Reshaping a nanobody against a Bifidobacterium B-repeat protein

The target is an InlB B-repeat-containing protein from Bifidobacterium panos, possibly just one domain of it. Its binding site combines a proline-rich loop near the start of the chain with nearby strand and helix residues, many of them aromatic or aliphatic.

Target sequence: DGKLPLPYKPGYKFDGWYDEQGNLITSVEDAIGKKLHAKWTSMNDAFDPNGGTLPSDWTGEDGKLPVPTRDGYTFDGWYDDEGNLITSVEDAIGKKLHARWSKVNALASTGATGLAAALTALALAATGFAASALRRRRSH

Starting binder, a 112-residue nanobody: EVQLVESGGGLVQAGGSLRLSCVASGIDISSHWMAWYRQPPGNERDWVATIFVDITMYADSVKGRFTVSRDNAKNTLYLQMNSLEPEDTATYYCWDQNKKIWGQGTLVTVSS

Predicted complex (target, then binder):
Amino acid sequence: DGKLPLPYKPGYKFDGWYDEQGNLITSVEDAIGKKLHAKWTSMNDAFDPNGGTLPSDWTGEDGKLPVPTRDGYTFDGWYDDEGNLITSVEDAIGKKLHARWSKVNALASTGATGLAAALTALALAATGFAASALRRRRSH
Amino acid sequence: EVQLVESGGGLVQAGGSLRLSCVASGIDISSHWMAWYRQPPGNERDWVATIFVDITMYADSVKGRFTVSRDNAKNTLYLQMNSLEPEDTATYYCWDQNKKIWGQGTLVTVSS
């Protein structure tokens, strides 16, 4: 399909194919007849977990990015320096990625409680509307 | 049916050479991205070399020592391994990127 393969190396992010002159090669057409070498960046240098912990067994197989963890948070994804969401090793070539997180504990609990209160308020408003209709029928 | 079968592994002294073969059946690999990976004992698979047509690609750890090639008439992928080091000890796997299939592996043990 005109795309160069994505090899993997445990603990490293694949960062592109280079020819013997150090030029980045991005297509099969440009690669014909060449010996290429892979550029690798340590996962600790390539991925800023932003308070989280990187998995120790990540390899990059199938072009998958590592999934970090952070107690009390949900992982929202990897973002480049320009704020773009990056979802694969292929899209991450040449980029440093930054984890983004959403806090789960207090806000989610407060949000769930707050959502219940908000739904109760909406239900009371809807009940009030329905109660008005019912009161009209029943008072009569 | 569709199979990749590696052979040529064995025990060899440091500084020695081996040639690995990967015979494909049920598919024609001549226009496929073909690769060798290796899995050292207790570790994950690690890329070694790739070939497509006349494009060859090598991991830095094996560049200059290993040569990937193929014989289209025999539908066979090769890895010539020279100047072997104990760190080259691993199970070596053939990989067809186009079909996403692995061979069974062949064990290479390099003794010091």

Numbering runs sequentially along each chain and follows no antibody scheme. All structures and binding outcomes here come from computation, with none measured.

At the outset, binder Trp33 in CDR1 rests on target Leu4, Pro5 and Val28. In CDR2, binder Phe52 meets target Val28, binder Ile55 meets target Ala31 and Ile32, and binder Met57 lies against target Trp17 and Leu36. The binder's framework also takes part, notably Trp47, which touches target Pro7, Trp17 and Trp40 and shares a backbone hydrogen bond with target Tyr8. Each round makes its swaps on the running best, initially this design.

Does binding rise after T50N? Yes, predicted binding rises sharply, and the variant becomes the running best. In CDR2, binder Thr50 only grazes target Pro5, whereas Asn50 settles against it. Binder Trp33 also gains a hydrogen bond to the backbone of target Lys3, though binder Ile55 slips from target Ala31 and binder Glu44 nears the like-charged target Asp57. Asparagine branches farther from the backbone than threonine, which may let it lie more easily against the proline ring.

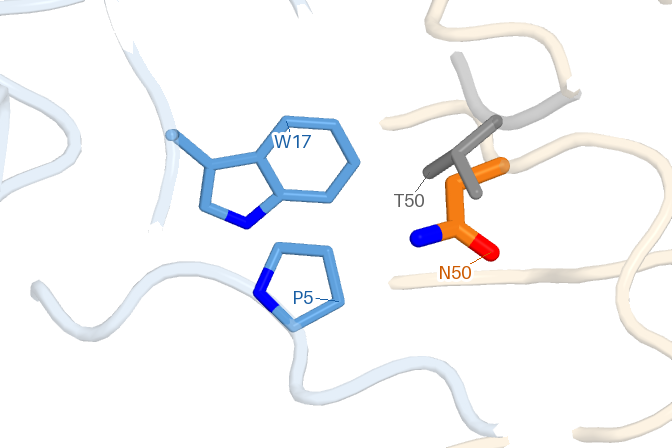
T50N beside target Pro5 and Trp17, with the old side chain gray, the new one orange and the target's residues blue. The close-ups each come from a single predicted structure, whose polar contacts are dashed; the text goes by what most predictions agree on, which may be fewer bonds.

Which binds more strongly, F52H + Q97E or the running best? The variant is predicted to be stronger, so both swaps carry forward. Binder His52 has less contact with target Val28 than phenylalanine does, while Glu97 in the binder's CDR3 sits on target Pro5 just as glutamine does. These contacts do not explain the gain, and neither swap can take the credit alone.

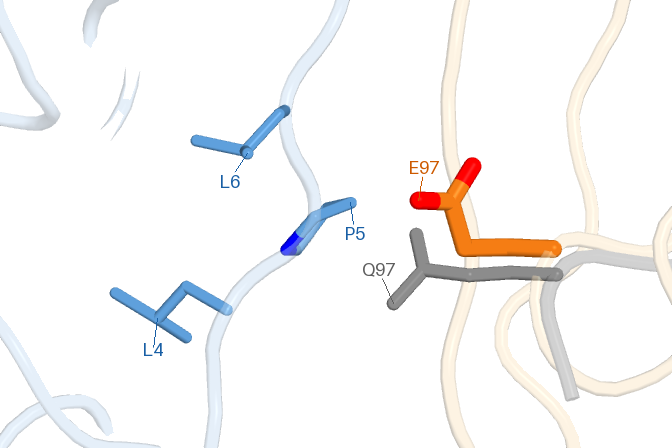
Q97E beside target Leu4, Pro5 and Leu6.

Is M57Y + E97L likely to make the binder stickier? No, it is predicted to be far less sticky, and the pair is dropped. In the running best, binder Met57 fits among target Pro5, Trp17 and Leu36, and binder Glu97 meets target Pro5. The variant cannot be placed reliably on the target, so its contacts are unknown. A rigid ring may fit poorly where flexible methionine lies, but the leucine could also be responsible.

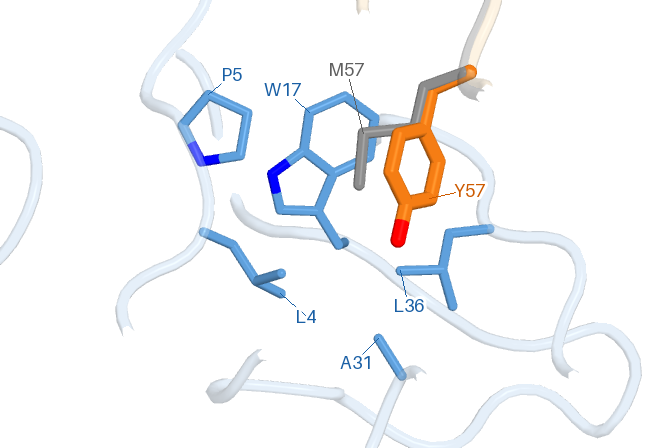
M57Y laid onto the earlier design's pose, with target Leu4, Pro5, Trp17, Ala31 and Leu36.

Weaker or stronger: the binder with N50T + E97Q? Much weaker in the prediction, so the running best stands. Both swaps restore starting residues, and both side chains now merely brush target Pro5. The hydrogen bond from binder Trp33 to target Lys3 disappears, while binder Glu44 picks up target Pro10. The loss mirrors the gain from T50N, although the glutamine may contribute.

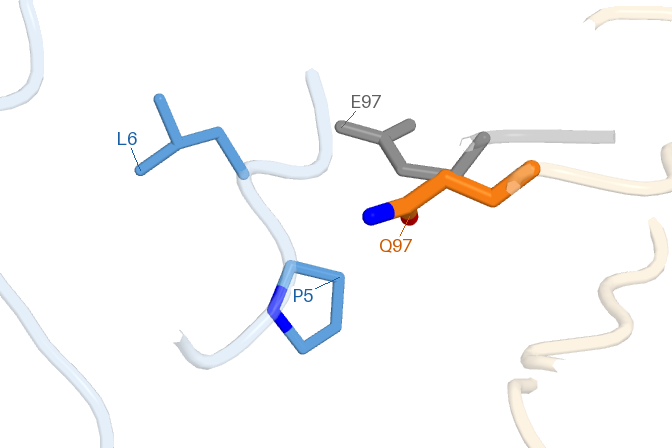
E97Q beside target Pro5 and Leu6.

Should N50T + I55V go forward in affinity maturation? No, the pair is predicted to undermine binding severely. Beforehand, binder Asn50 rests on target Pro5, and binder Ile55 lightly touches target Val28 and Ala31. Afterward, no dependable bound arrangement emerges. Threonine at binder position 50 is common to this round and the previous one, making it the likelier cause, but the shorter valine is not tested separately.

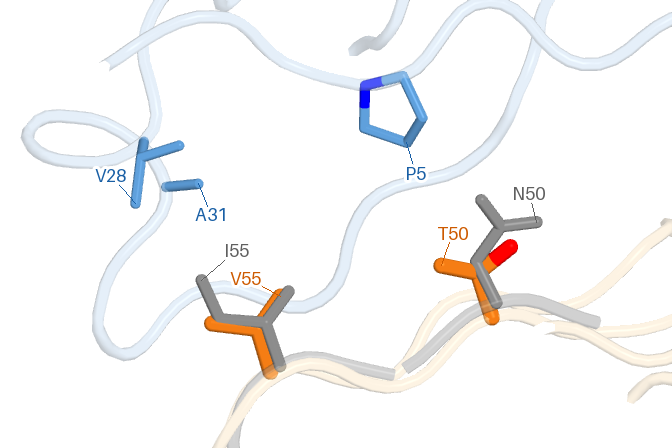
N50T + I55V with target Pro5, Val28 and Ala31.

Is binding increased, decreased or unchanged by I55L? Essentially unchanged, as computed, and isoleucine stays. Binder Ile55 skims target Val28 and Ala31, while leucine skims target Leu4, Ala31 and Lys34. Binder Glu97 also loses its close contact with target Pro5. Trading one set of glancing contacts for another, with a side chain of equal size, seems to matter little.

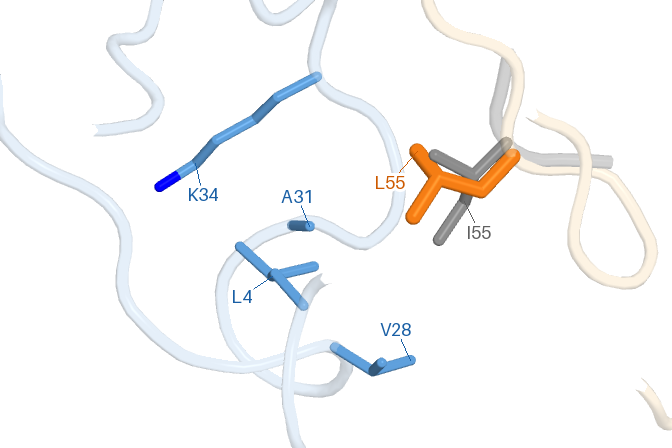
I55L among target Leu4, Val28, Ala31 and Lys34.

Does binding rise after W33F + E97Q? No, predicted binding falls steeply, and neither swap is kept. Binder Trp33 covers target Leu4, Pro5 and Val28 and hydrogen-bonds to the backbone of target Lys3, while binder Glu97 adjoins target Pro5. The variant's placement is too uncertain to read. Phenylalanine is smaller and lacks the indole NH, either of which could matter, but the accompanying swap clouds the cause.

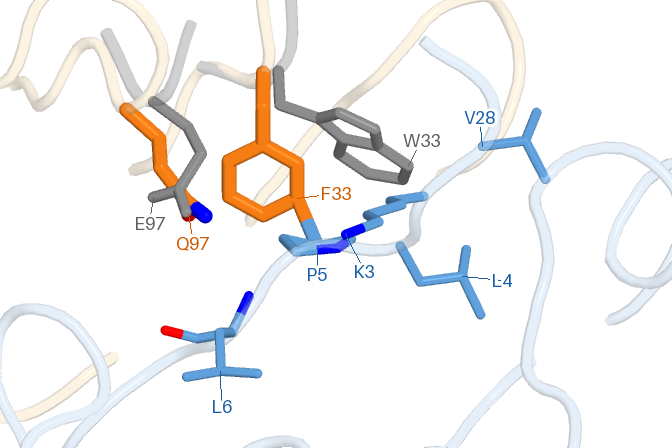
W33F + E97Q with target Lys3, Leu4, Pro5, Leu6 and Val28.

Which binds more strongly, N50V or the running best? The running best, by a wide predicted margin, so it stays. Binder Asn50 lies against target Pro5, whereas the valine variant finds no convincing fit. Like threonine, valine branches at its beta carbon, right next to the backbone. That shape may be awkward here, and extra hydrophobicity alone does not appear to help.

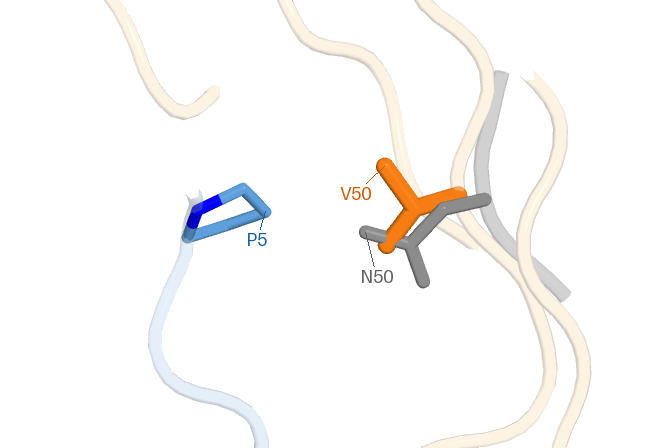
N50V beside target Pro5.

Is H52M + M57V likely to make the binder stickier? No, it is expected to be much less sticky, and the pair is set aside. Binder residue 52 only grazes target Val28 either way. Binder Val57 keeps methionine's contacts with target Trp17 and Leu36 but loses target Pro5. Shorter reach is a plausible cost, though the two swaps cannot be disentangled.

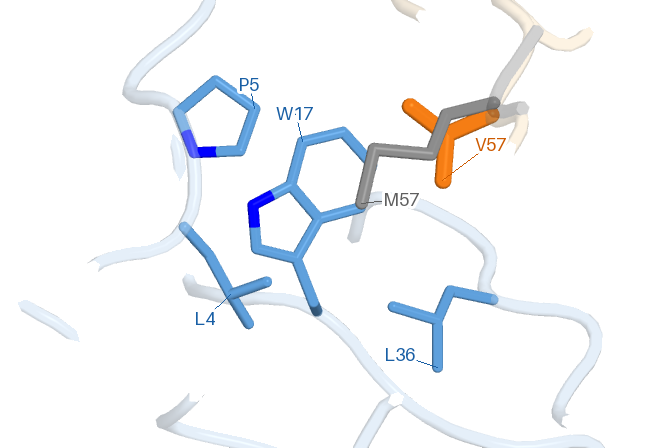
M57V with target Leu4, Pro5, Trp17 and Leu36.

Weaker or stronger: the binder with N50D? Far weaker, as modelled, and asparagine remains. Binder Asn50 sits on target Pro5, but the aspartate variant yields no trustworthy complex. The two side chains have nearly the same shape, so the inference is chemical. Aspartate lacks the amide's hydrogen-bond donor and carries a charge that is costly to shield from water against a nonpolar ring.

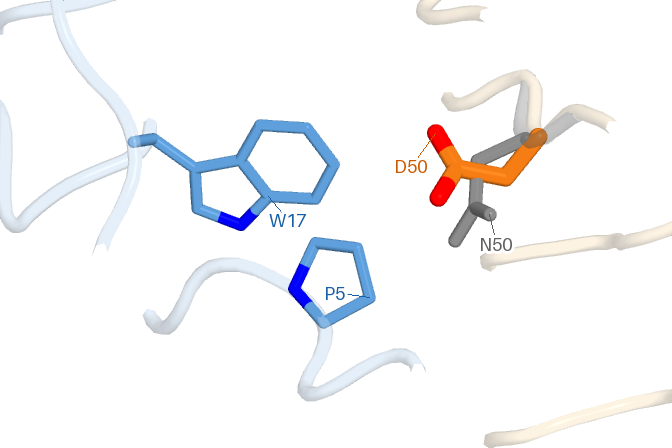
N50D laid onto the earlier design's pose, with target Pro5 and Trp17.

Should N50Y go forward in affinity maturation? Yes, it is predicted to boost binding and becomes the running best. Binder Tyr50 retains the contact with target Pro5 and extends to target Pro7. Aromatic faces stack well against proline rings, which probably suits this loop. The gain comes even though binder Trp47 loses target Ala38 and binder Met57 loses target Pro5.

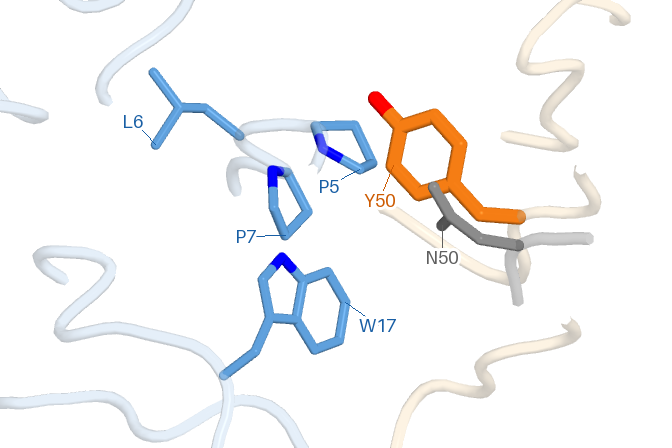
N50Y with target Pro5, Leu6, Pro7 and Trp17.

Is binding increased, decreased or unchanged by D28T? About unchanged in the prediction, so the swap is left behind. Neither aspartate nor threonine at this binder CDR1 position makes lasting contact with the target. Elsewhere, binder Trp33 loses its hydrogen bond to target Lys3, and binder Glu97 eases off target Pro5, suggesting that neither contact is essential in this design.

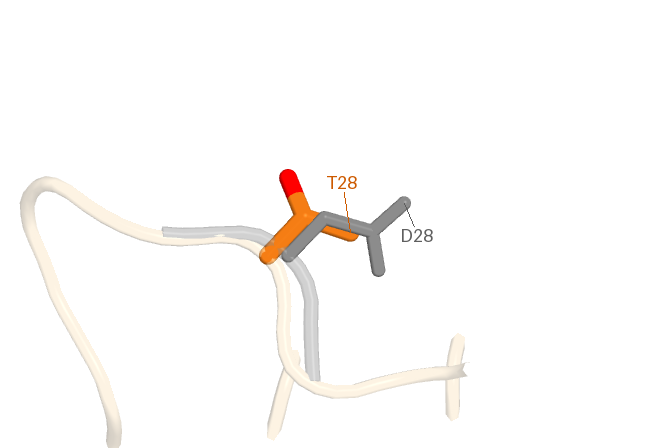
D28T, with no target residue close enough to draw.

Does binding rise after Y50T + K99R? No, computed binding falls a long way, and the running best holds. Binder Tyr50 spans target Pro5 and Pro7, while threonine scarcely reaches the first of them. The binder shifts on the target, losing its Trp33 hydrogen bond and its Glu97 contact. Residue 99 in the binder's CDR3 has no stable target contact as lysine or arginine, so the missing ring is the likelier explanation.

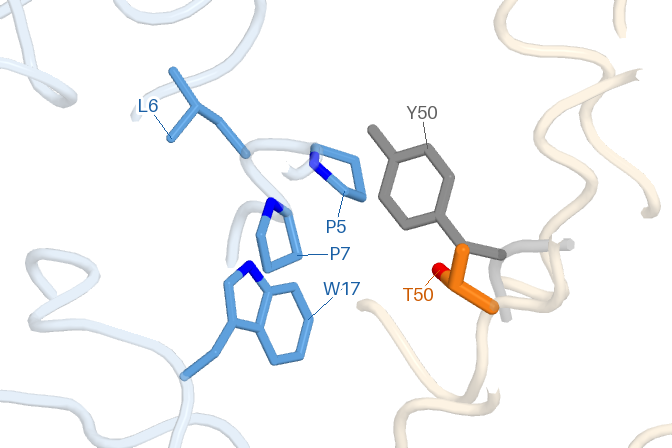
Y50T with target Pro5, Leu6, Pro7 and Trp17.

Which binds more strongly, M57A or the running best? The running best is predicted to bind more strongly, and methionine stays. Binder Ala57 still touches target Trp17 and Leu36. Around it, binder Trp47 gains target Ala38, binder Tyr50 gains target Trp17, and binder Asp54 hydrogen-bonds to the backbone of target Gly33, while binder Trp33 loses its bond to target Lys3. The new contacts may only partly make up for methionine's larger nonpolar surface.

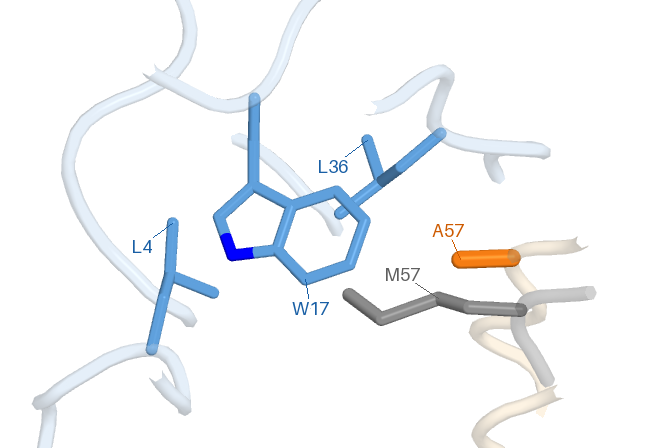
M57A with target Leu4, Trp17 and Leu36.

Is Y50I + E97L likely to make the binder stickier? No, it is modelled as far less sticky, and both swaps are discarded. Binder Tyr50 and Glu97 both meet target Pro5, with the tyrosine also covering target Pro7, but the variant has no reliable placement to compare. Isoleucine fits the pattern of beta-branched residues faring poorly at binder position 50. However, E97L also appears in an earlier large loss and may share the blame.

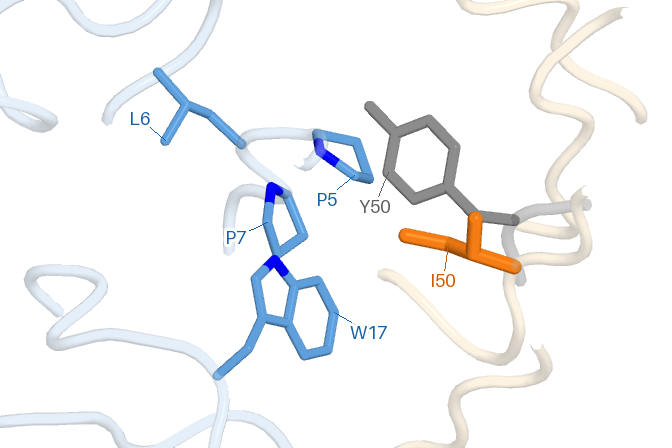
Y50I with target Pro5, Leu6, Pro7 and Trp17.

Weaker or stronger: the binder with T56I? Stronger, by prediction, and it becomes the running best. Binder residue 56 in CDR2 makes no persistent target contact before or after. Binder Trp33 even loses its hydrogen bond to target Lys3, and binder Glu97 its contact with target Pro5. The contacts leave the gain unexplained, and an effect on the shape of CDR2 is only a guess.

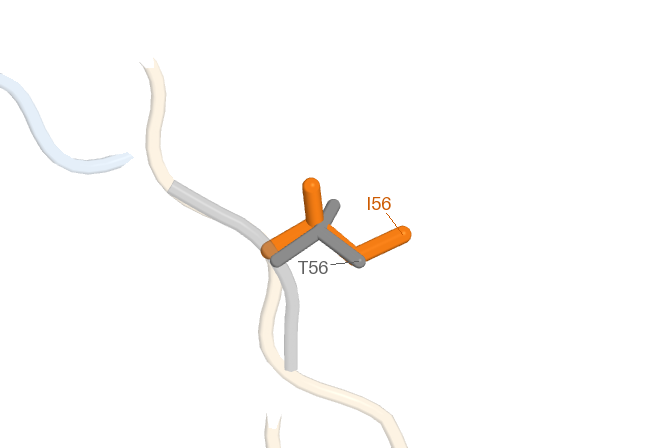
T56I, with no target residue near enough to show.

Should I55Y go forward in affinity maturation? No, it is expected to undermine binding. Binder Ile55 now leans on target Val28, whereas tyrosine lies against target Ala31 and Leu36 and hydrogen-bonds to the backbone of target Lys34. Added contacts need not mean a better fit. Giving up target Val28, or accommodating the bulky ring, may cost more than they return.

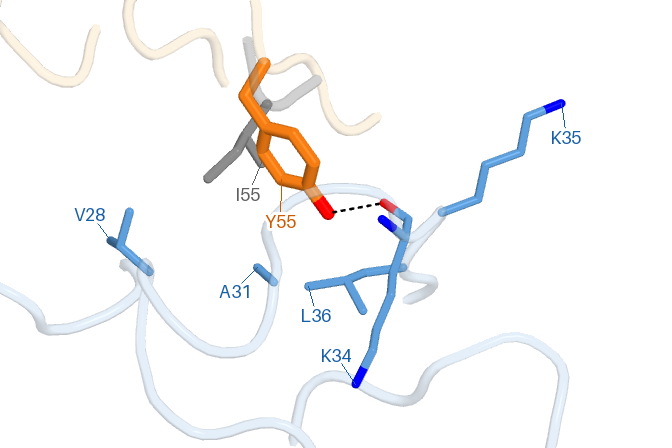
I55Y with target Val28, Ala31, Lys34, Lys35 and Leu36.

Is binding increased, decreased or unchanged by W33F + M57A? Greatly decreased, as computed, and the pair is rejected. Binder Phe33 still meets target Leu4, Pro5 and Val28, and binder Ala57 still meets target Trp17 and Leu36. Binder Tyr50, Ile55 and Glu97 even gain contacts with target Trp17, Ala31 and Pro5, respectively, so the contacts do not account for the drop. M57A alone costs less, hinting that tryptophan's broader ring matters, although that comparison predates T56I.

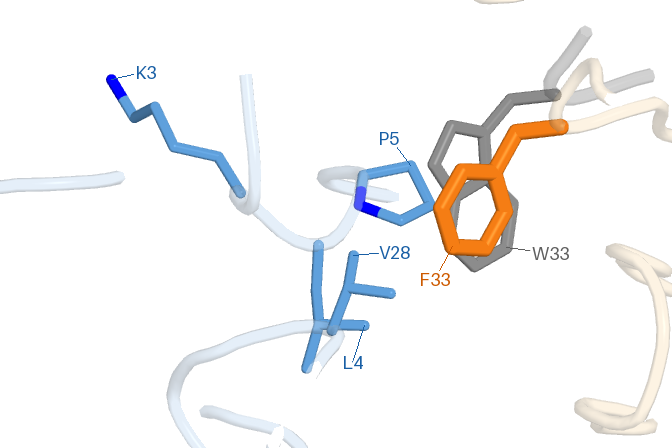
W33F with target Lys3, Leu4, Pro5 and Val28.

The overall best design carries T50Y + F52H + T56I + Q97E relative to the start. It is predicted to bind far better, and its interface is modelled with confidence.

Final sequence: EVQLVESGGGLVQAGGSLRLSCVASGIDISSHWMAWYRQPPGNERDWVAYIHVDIIMYADSVKGRFTVSRDNAKNTLYLQMNSLEPEDTATYYCWDENKKIWGQGTLVTVSS

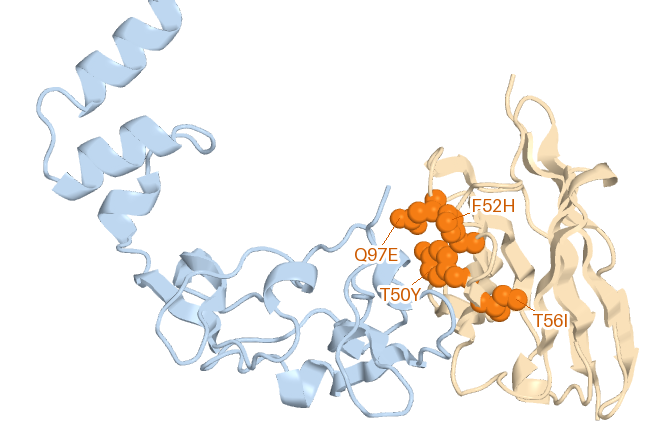
The whole final complex, with the target pale blue, the binder pale orange and the side chains that differ from the start as orange spheres.

The predictions favor a binder that lays broad aromatic side chains along the target's proline-rich loop. Tyrosine does best at binder position 50, covering target Pro5 and Pro7, with neutral asparagine next. Tryptophan appears preferable at binder position 33, over target Leu4, Pro5 and Val28, although phenylalanine is tested only in pairs. Binder Trp47 and Tyr37 add framework contacts around target Tyr8, but no swap probes them.

Beside the loop, the predictions favor long, flexible methionine at binder position 57, against target Trp17 and Leu36, and an aliphatic residue such as isoleucine or leucine at binder position 55. They also support keeping binder Ile56, and His52 together with Glu97, for reasons the contacts do not reveal. On the binder, they argue against aspartate or beta-branched side chains at position 50, tyrosine at 55 and a shortened side chain at 57, and, less certainly, against tyrosine at 57 or leucine at 97.